Interviewer: The target is the iron-only hydrogenase system regulator from Thermotogae.

Target sequence: MENFYSINIVVGKRSESYDKVNEILHNFSKYIKLRVGYPIEEEDSAVIFILFKGNNDILGSFTGKLGQIKYVKVKSMLIKKEG

Starting antibody Fv, numbered sequentially along each chain: VH: QVQLVQSGAEVKKPGSSVKVSCKASGGDIEVYIISWVRQAPGQGLEWMGWILPILGVTNYAQKFQGRVIITADESSNTAYMELNSLKSEDTAVYYCAKIWTYDPDSGSNSITGALDIWGQGTMVTVSS VL: DIVLTQTPLSLPVSLGDQASISCRSSQSFVDLDGNDLLHWYLQKPGQSPKLLIYKVSNRFSGVPDRFSGSGSGTDFTLKISRVEAEDLGVYFCSQSDPGLRVTFGAGTKLELK

A model of the two together, with the target as the first chain:
Amino acid sequence: MENFYSINIVVGKRSESYDKVNEILHNFSKYIKLRVGYPIEEEDSAVIFILFKGNNDILGSFTGKLGQIKYVKVKSMLIKKEG
Amino acid sequence: QVQLVQSGAEVKKPGSSVKVSCKASGGDIEVYIISWVRQAPGQGLEWMGWILPILGVTNYAQKFQGRVIITADESSNTAYMELNSLKSEDTAVYYCAKIWTYDPDSGSNSITGALDIWGQGTMVTVSS
Amino acid sequence: DIVLTQTPLSLPVSLGDQASISCRSSQSFVDLDGNDLLHWYLQKPGQSPKLLIYKVSNRFSGVPDRFSGSGSGTDFTLKISRVEAEDLGVYFCSQSDPGLRVTFGAGTKLELK
Repeated sequence: MENFYSINIVVGKRSESYDKVNEILHNFSKYIKLRVGYPIEEEDSAVIFILFKGNNDILGSFTGKLGQIKYVKVKSMLIKKEG
Repeated sequence: QVQLVQSGAEVKKPGSSVKVSCKASGGDIEVYIISWVRQAPGQGLEWMGWILPILGVTNYAQKFQGRVIITADESSNTAYMELNSLKSEDTAVYYCAKIWTYDPDSGSNSITGALDIWGQGTMVTVSS
Repeated sequence: DIVLTQTPLSLPVSLGDQASISCRSSQSFVDLDGNDLLHWYLQKPGQSPKLLIYKVSNRFSGVPDRFSGSGSGTDFTLKISRVEAEDLGVYFCSQSDPGLRVTFGAGTKLELK
């Protein structure tokens, strides 16, 4: 069962962490339906919004990998069940 | 292949409203950002606003704030643009277009903001 | 408000000519990777606009390599190395901001002399 999720990624110390975030986003690209990034230049940070379609296992893998990155915080919310 | 098919031409009187439809095929409108753009005869393109249907979020150009209402209906896979209090200056072709949000083949991890798929356009004529 | 200024507004050419169209923006917008969010569209007579170039220099699918884009910051250029009959129409530059608000230039009509 696949669901839609909204996922917010807070990228702190963007100069150090953003490349690792990008690698993970690329590896999960088939599950990402929308990606919007907002820079916060004066804080060397960014917020990335993701519209994600997948099952709970894929979501857990995605958010877990992102959460392992230093200075990165991830929050997901179920929007809609497919079904 | 994603396609956007719009409703037919309309002739309206000043002071009335028009509602143009934009039906998606080959894709799910709920996950598209659908933008509306108009073009008066012999003139350039003018962005009106967009909707992301799954979140119900809209963003309107300042010029149209208070007169335009953009909606979507999941069950019919259709977006709508309603323009109220019509004036002769609103005579234009109205386009819906999909914002190209992610392209895994390009390797881009950022939204481009480009409009990759356009509807065929709907002529709205406001005659006094 | 963002203003995009295209020059020239009319560009008469002969087939086979090189064509160059300028777009100047009042404000720069970039994505998280530093790419300028400036795009080009071609509208042929009686048709909807079609995406030609995205993020300054990237050709959209099916766009011939005679089209090239360049520039950065606030100054951008679209070039056609050898104009063909199918290239005639109106070219629009467009800029999007991070909130996906869109601005269009006034257009440049590419037409035969």

Designer: All structures and effects described here come from a prediction model and may not reflect real binding.

Interviewer: The first trial pairs heavy-chain Y102R and I111D. Y102 rests on target S29, and I111 on target L34, R35 and V36. Is the pair likely to make the binder stickier?

Designer: Yes, likely stickier, so this becomes the current lead. R102 has no stable contact, while D111 meets target V36 and hydrogen-bonds to the G37 backbone. Heavy-chain L52 and P104 also pick up target F49 and S29. A polar group may suit that exposed strand backbone, though neither substitution is tested alone.

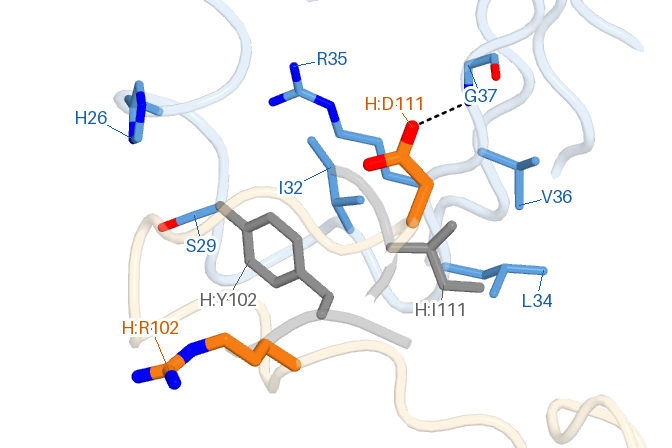
Heavy-chain I111D and Y102R near target S29 and L34 to G37, with old side chains gray, new ones orange and target residues blue. Here and below, any dashes link polar atoms that lie close in one sampled model; the discussion ignores those that don't recur across predictions.

Interviewer: Next come heavy-chain V31I and I54W with light-chain P98F. V31 and I54 share target F4 and L51, I54 also reaches I79, and P98 lies against target Y38 and P39. Harmful or helpful?

Designer: Very harmful, apparently. No reliable bound arrangement is predicted. All three side chains grow, which may overcrowd surfaces that already fit closely.

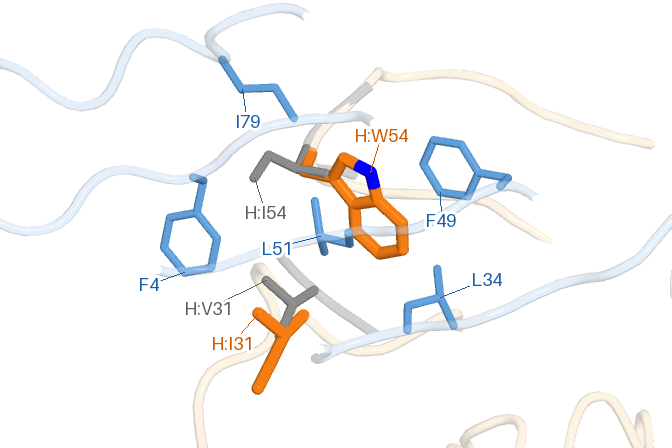
Heavy-chain I54W and V31I overlaid on the earlier pose, by target F4, L51 and I79.

Interviewer: Would you expect heavy-chain L52Y, I54L and D111R to help engagement? L52 covers target L34 and F49, I54 sits on target F4, L51 and I79, and D111 bonds to target G37.

Designer: No, they should hinder it severely. The model cannot place the antibody with confidence. Reshaping the hydrophobic contacts could be responsible, as could putting arginine near target R35.

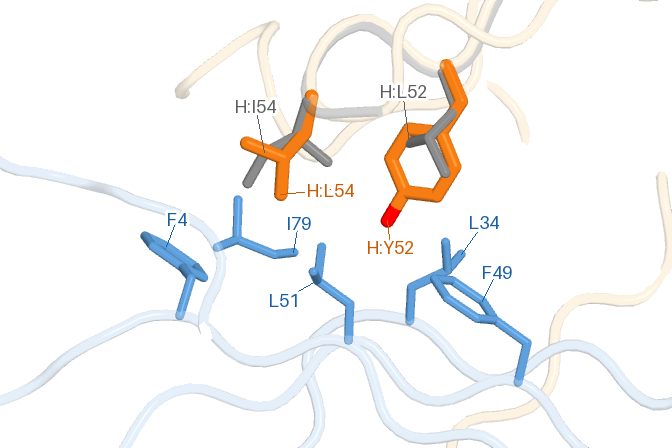
Heavy-chain I54L and L52Y overlaid on the earlier pose, by target F4, L34, F49 and L51.

Interviewer: Heavy-chain P104 touches target S29 and K30, and the backbones of P104 and G107 hydrogen-bond to target S29 and H26. Do P104I and G107T improve binding, or are they a liability?

Designer: Neither; they are predicted to be about neutral and are not kept. Both new residues only graze the target, so those hydrogen bonds seem dispensable.

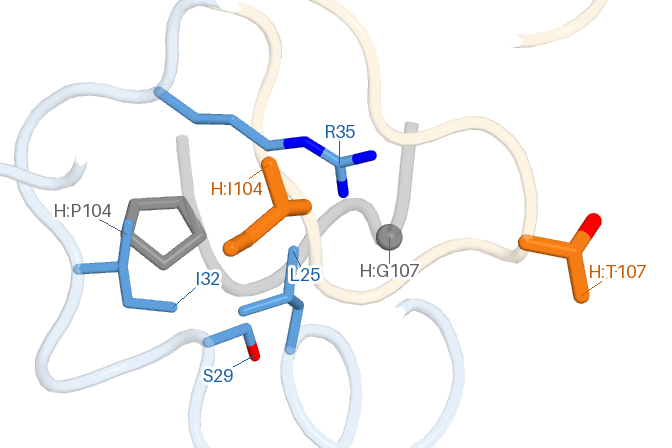
Heavy-chain P104I and G107T near target L25, S29 and I32, with the old binder overlaid on the new pose.

Interviewer: Should heavy-chain S110G and A114L with light-chain F60Y be considered a gain-of-binding variant? S110 brushes target R35, and the others make no lasting contact.

Designer: No, predicted binding is about the same, and the current lead stands. G110 skims target L34 and R35, while the other two remain out of contact, probably leaving little to change.

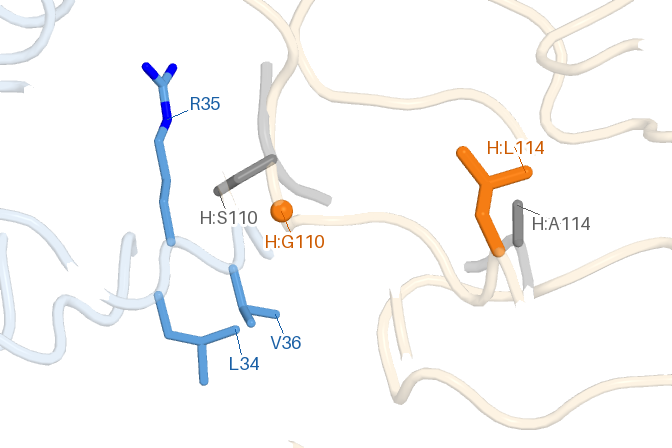
Heavy-chain S110G and A114L, with target L34, R35 and V36.

Interviewer: Characterise heavy-chain G107F with light-chain D33E and L100N. G107 bonds to target H26, D33 packs against and hydrogen-bonds to target Y18, and L100 contacts target V36.

Designer: Impaired binding is predicted. F107 leans on target H26, which now bonds to the heavy-chain S106 backbone. E33 stays against target Y18 but moves its hydrogen bond to N22, and N100 hardly reaches target V36. Losing the Y18 bond or the leucine's hydrophobic contact may outweigh the additions.

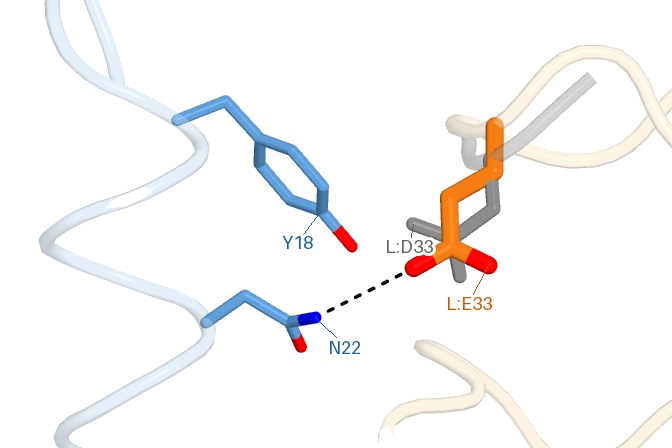
Light-chain D33E beside target Y18 and N22.

Interviewer: Are heavy-chain I33L and G107D with light-chain P98E likely to be stickier? I33 touches target L34, G107 bonds to target H26, and P98 meets target Y38 and P39.

Designer: No, likely less sticky. L33 retains its contact, D107 only brushes target H26, and E98 keeps target P39 but loses Y38. Glutamate may be a poor replacement for proline against that aromatic ring.

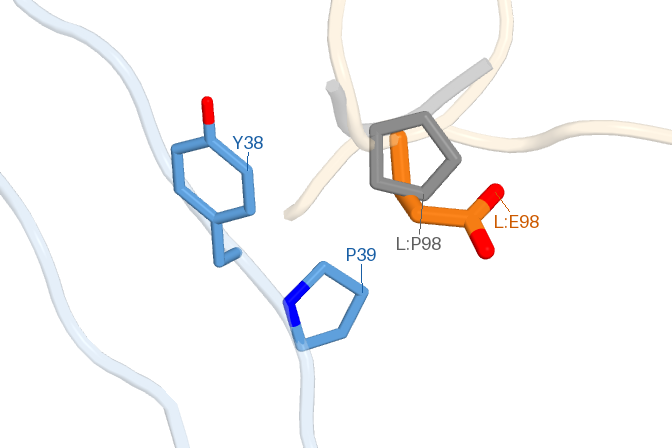
Light-chain P98E beside target Y38 and P39.

Interviewer: What about heavy-chain P104L and G107N, replacing the proline on target S29 and K30 and the glycine bonded to target H26? Harmful or helpful?

Designer: Neither, apparently, so the current lead stays. L104 settles on target S29 and I32, and N107 hydrogen-bonds to H26. This stretch of CDR-H3 seems able to swap contacts with little consequence.

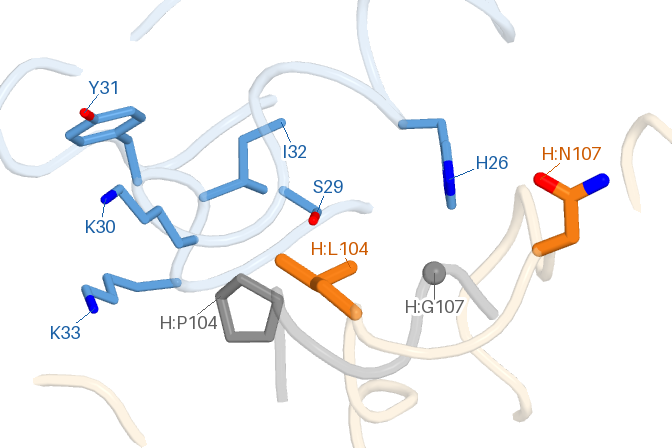
Heavy-chain P104L and G107N near target H26, S29, K30 and I32.

Interviewer: Would you expect heavy-chain E30L, V57D and S110Q to help? In the current lead, E30 and V57 have no consistent partner, and S110 grazes target R35.

Designer: Yes, they should help, and all three are carried forward. L30 lies against target K80, Q110 hydrogen-bonds to target Y18, and D57 makes no stable contact. Leucine may suit the lysine's hydrocarbon stem, and glutamine reaches farther than serine, but their contributions cannot be separated.

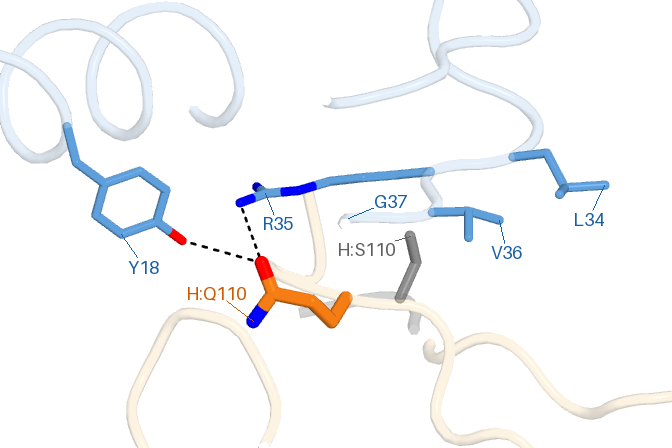
Heavy-chain S110Q with target Y18 and L34 to G37.

Interviewer: Heavy-chain N109 packs against and hydrogen-bonds to target R35, Q110 bonds to target Y18, and light-chain G99 has no steady partner. Do heavy-chain N109D and Q110D with light-chain G99M improve binding, or are they a liability?

Designer: Neither; the prediction is roughly neutral, and none is kept. D109 forms a salt bridge with target R35 and M99 reaches target Y38, but D110 loses the Y18 bond. Gains and losses may cancel.

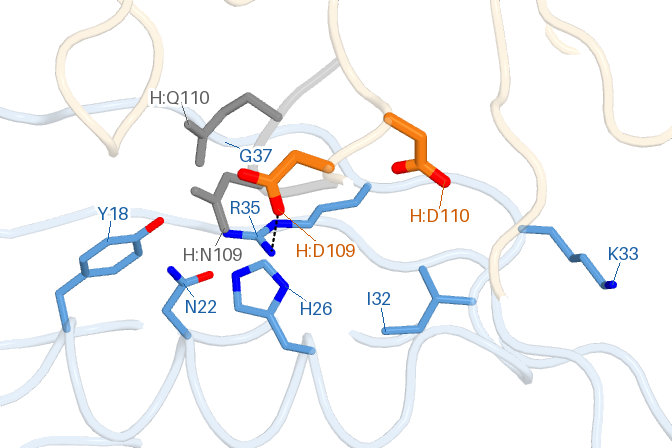
Heavy-chain N109D and Q110D near target Y18, K33 and R35.

Interviewer: Should heavy-chain A114Y with light-chain G99L count as a gain-of-binding variant? Neither old residue holds a contact with the target.

Designer: Yes, it is predicted to gain binding and becomes the current lead. L99 packs against target Y38, plausibly adding hydrophobic burial. Methionine reached that ring too, with no net gain in its combination, and Y114 could act indirectly despite having no stable contact.

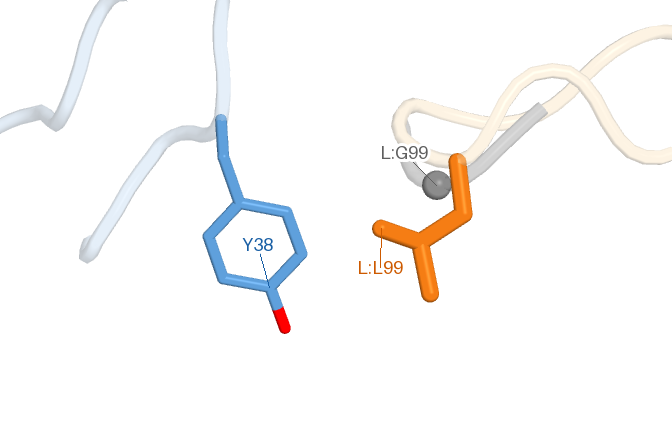
Light-chain G99L beside target Y38.

Interviewer: Characterise heavy-chain D111N with light-chain L32M and D33A. D111 now lies along target L34 and R35, bonding to the R35 backbone. L32 bonds through its backbone to target R14 and nestles among Y18, G37, P39, A46 and I48. D33 bonds to target Y18.

Designer: Sharply impaired binding is predicted. N111 shifts to target G37, M32 loses target P39, A33 loses target Y18, and light-chain L100 comes away from target V36. Several neighbouring anchors seem to loosen together.

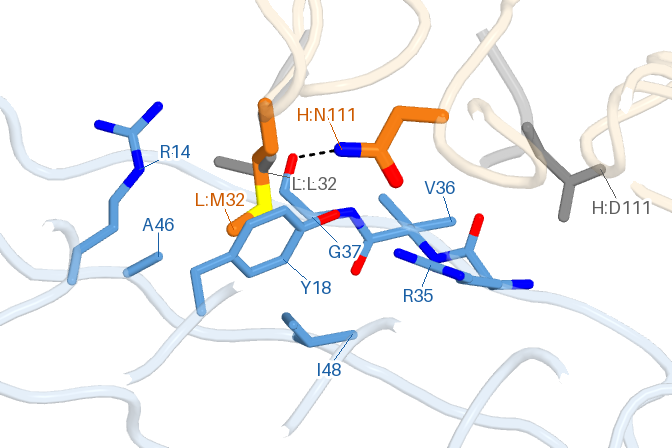
Light-chain L32M and heavy-chain D111N among target R14, Y18, R35, G37 and I48.

Interviewer: Are heavy-chain L52A and light-chain L100Y likely to be stickier? These leucines cover target L34 and F49, and target V36, respectively.

Designer: No, likely far less sticky, with no convincing complex. Alanine could leave a hydrophobic gap, while tyrosine could be too bulky.

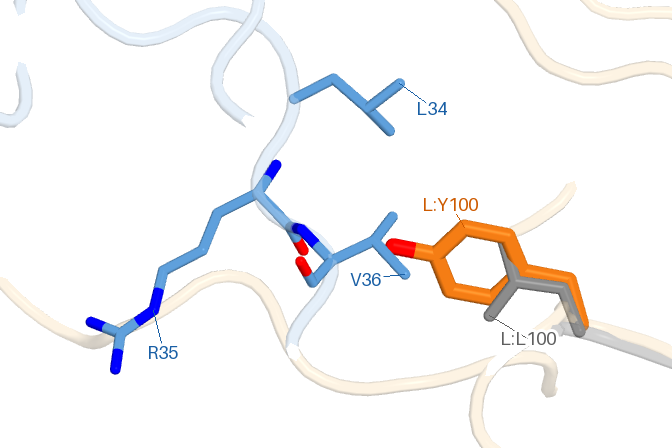
Light-chain L100Y overlaid on the earlier pose, by target L34, R35 and V36.

Interviewer: Take heavy-chain L52Q with light-chain D31L. L52 sits on target L34 and F49, while D31 just skims target R14. Harmful or helpful?

Designer: Strongly harmful, apparently; the placement is again uncertain. Glutamine would bring a polar group into a hydrophobic patch, and leucine removes a negative charge near an arginine. Either could matter.

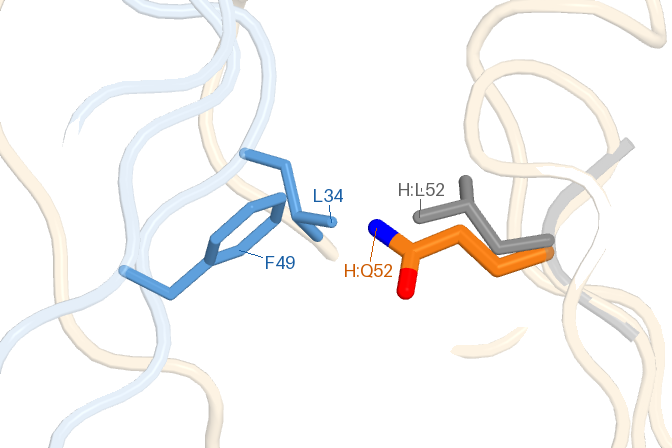
Heavy-chain L52Q overlaid on the earlier pose, by target L34 and F49.

Interviewer: Would you expect heavy-chain T101Y with light-chain D31E and L32F to help? T101 grazes target K33 and L34, D31 grazes target R14, and L32 fills the hollow between target Y18, P39 and I48.

Designer: No, they should hinder engagement badly. No dependable pose emerges. The new aromatic rings may not fit, though there are no contacts to confirm that.

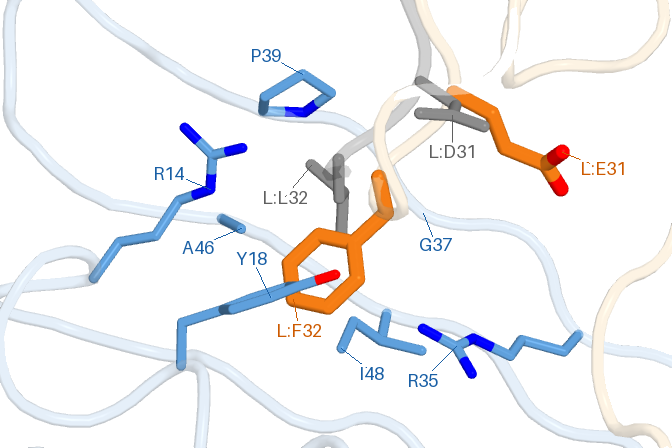
Light-chain L32F and D31E overlaid on the earlier pose, by target R14, Y18, P39 and I48.

Interviewer: Which design comes out best overall?

Designer: The one carrying heavy-chain E30L, V57D, Y102R, S110Q, I111D and A114Y with light-chain G99L. Its predicted binding is far better than the starting design's, with moderate confidence in the interface.

Its sequence is: VH: QVQLVQSGAEVKKPGSSVKVSCKASGGDILVYIISWVRQAPGQGLEWMGWILPILGDTNYAQKFQGRVIITADESSNTAYMELNSLKSEDTAVYYCAKIWTRDPDSGSNQDTGYLDIWGQGTMVTVSS VL: DIVLTQTPLSLPVSLGDQASISCRSSQSFVDLDGNDLLHWYLQKPGQSPKLLIYKVSNRFSGVPDRFSGSGSGTDFTLKISRVEAEDLGVYFCSQSDPLLRVTFGAGTKLELK

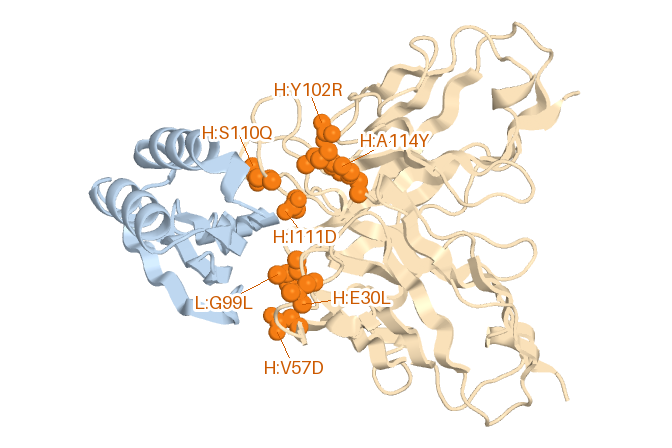
The whole final complex, with the target pale blue, the binder pale orange and side chains that differ from the start as orange spheres.

Interviewer: What does this target want from a binder?

Designer: The predictions favor medium-sized aliphatic side chains on its hydrophobic strands. Heavy-chain V31, I33, L52, I54 and L55 cover target F4, L34, F49, L51 and I79. Light-chain L32 fills the hollow beside target Y18, while light-chain P98, L99 and L100 cover target V36, Y38 and P39.

Polar partners complete the modelled fit: heavy-chain D111 along the target R35 backbone and light-chain D33 on target Y18. Heavy-chain Q110 ends up against target R35, and heavy-chain L30 and E74 offer target K80 packing and a salt bridge.

Heavy-chain 104 and 107 look comparatively tolerant. The predictions discourage aromatic bulk at the snug aliphatic sites, and replacing heavy-chain L52 or D111 or light-chain L32, D33 or L100. Those substitutions always come in combinations, so the blame for any one remains an inference.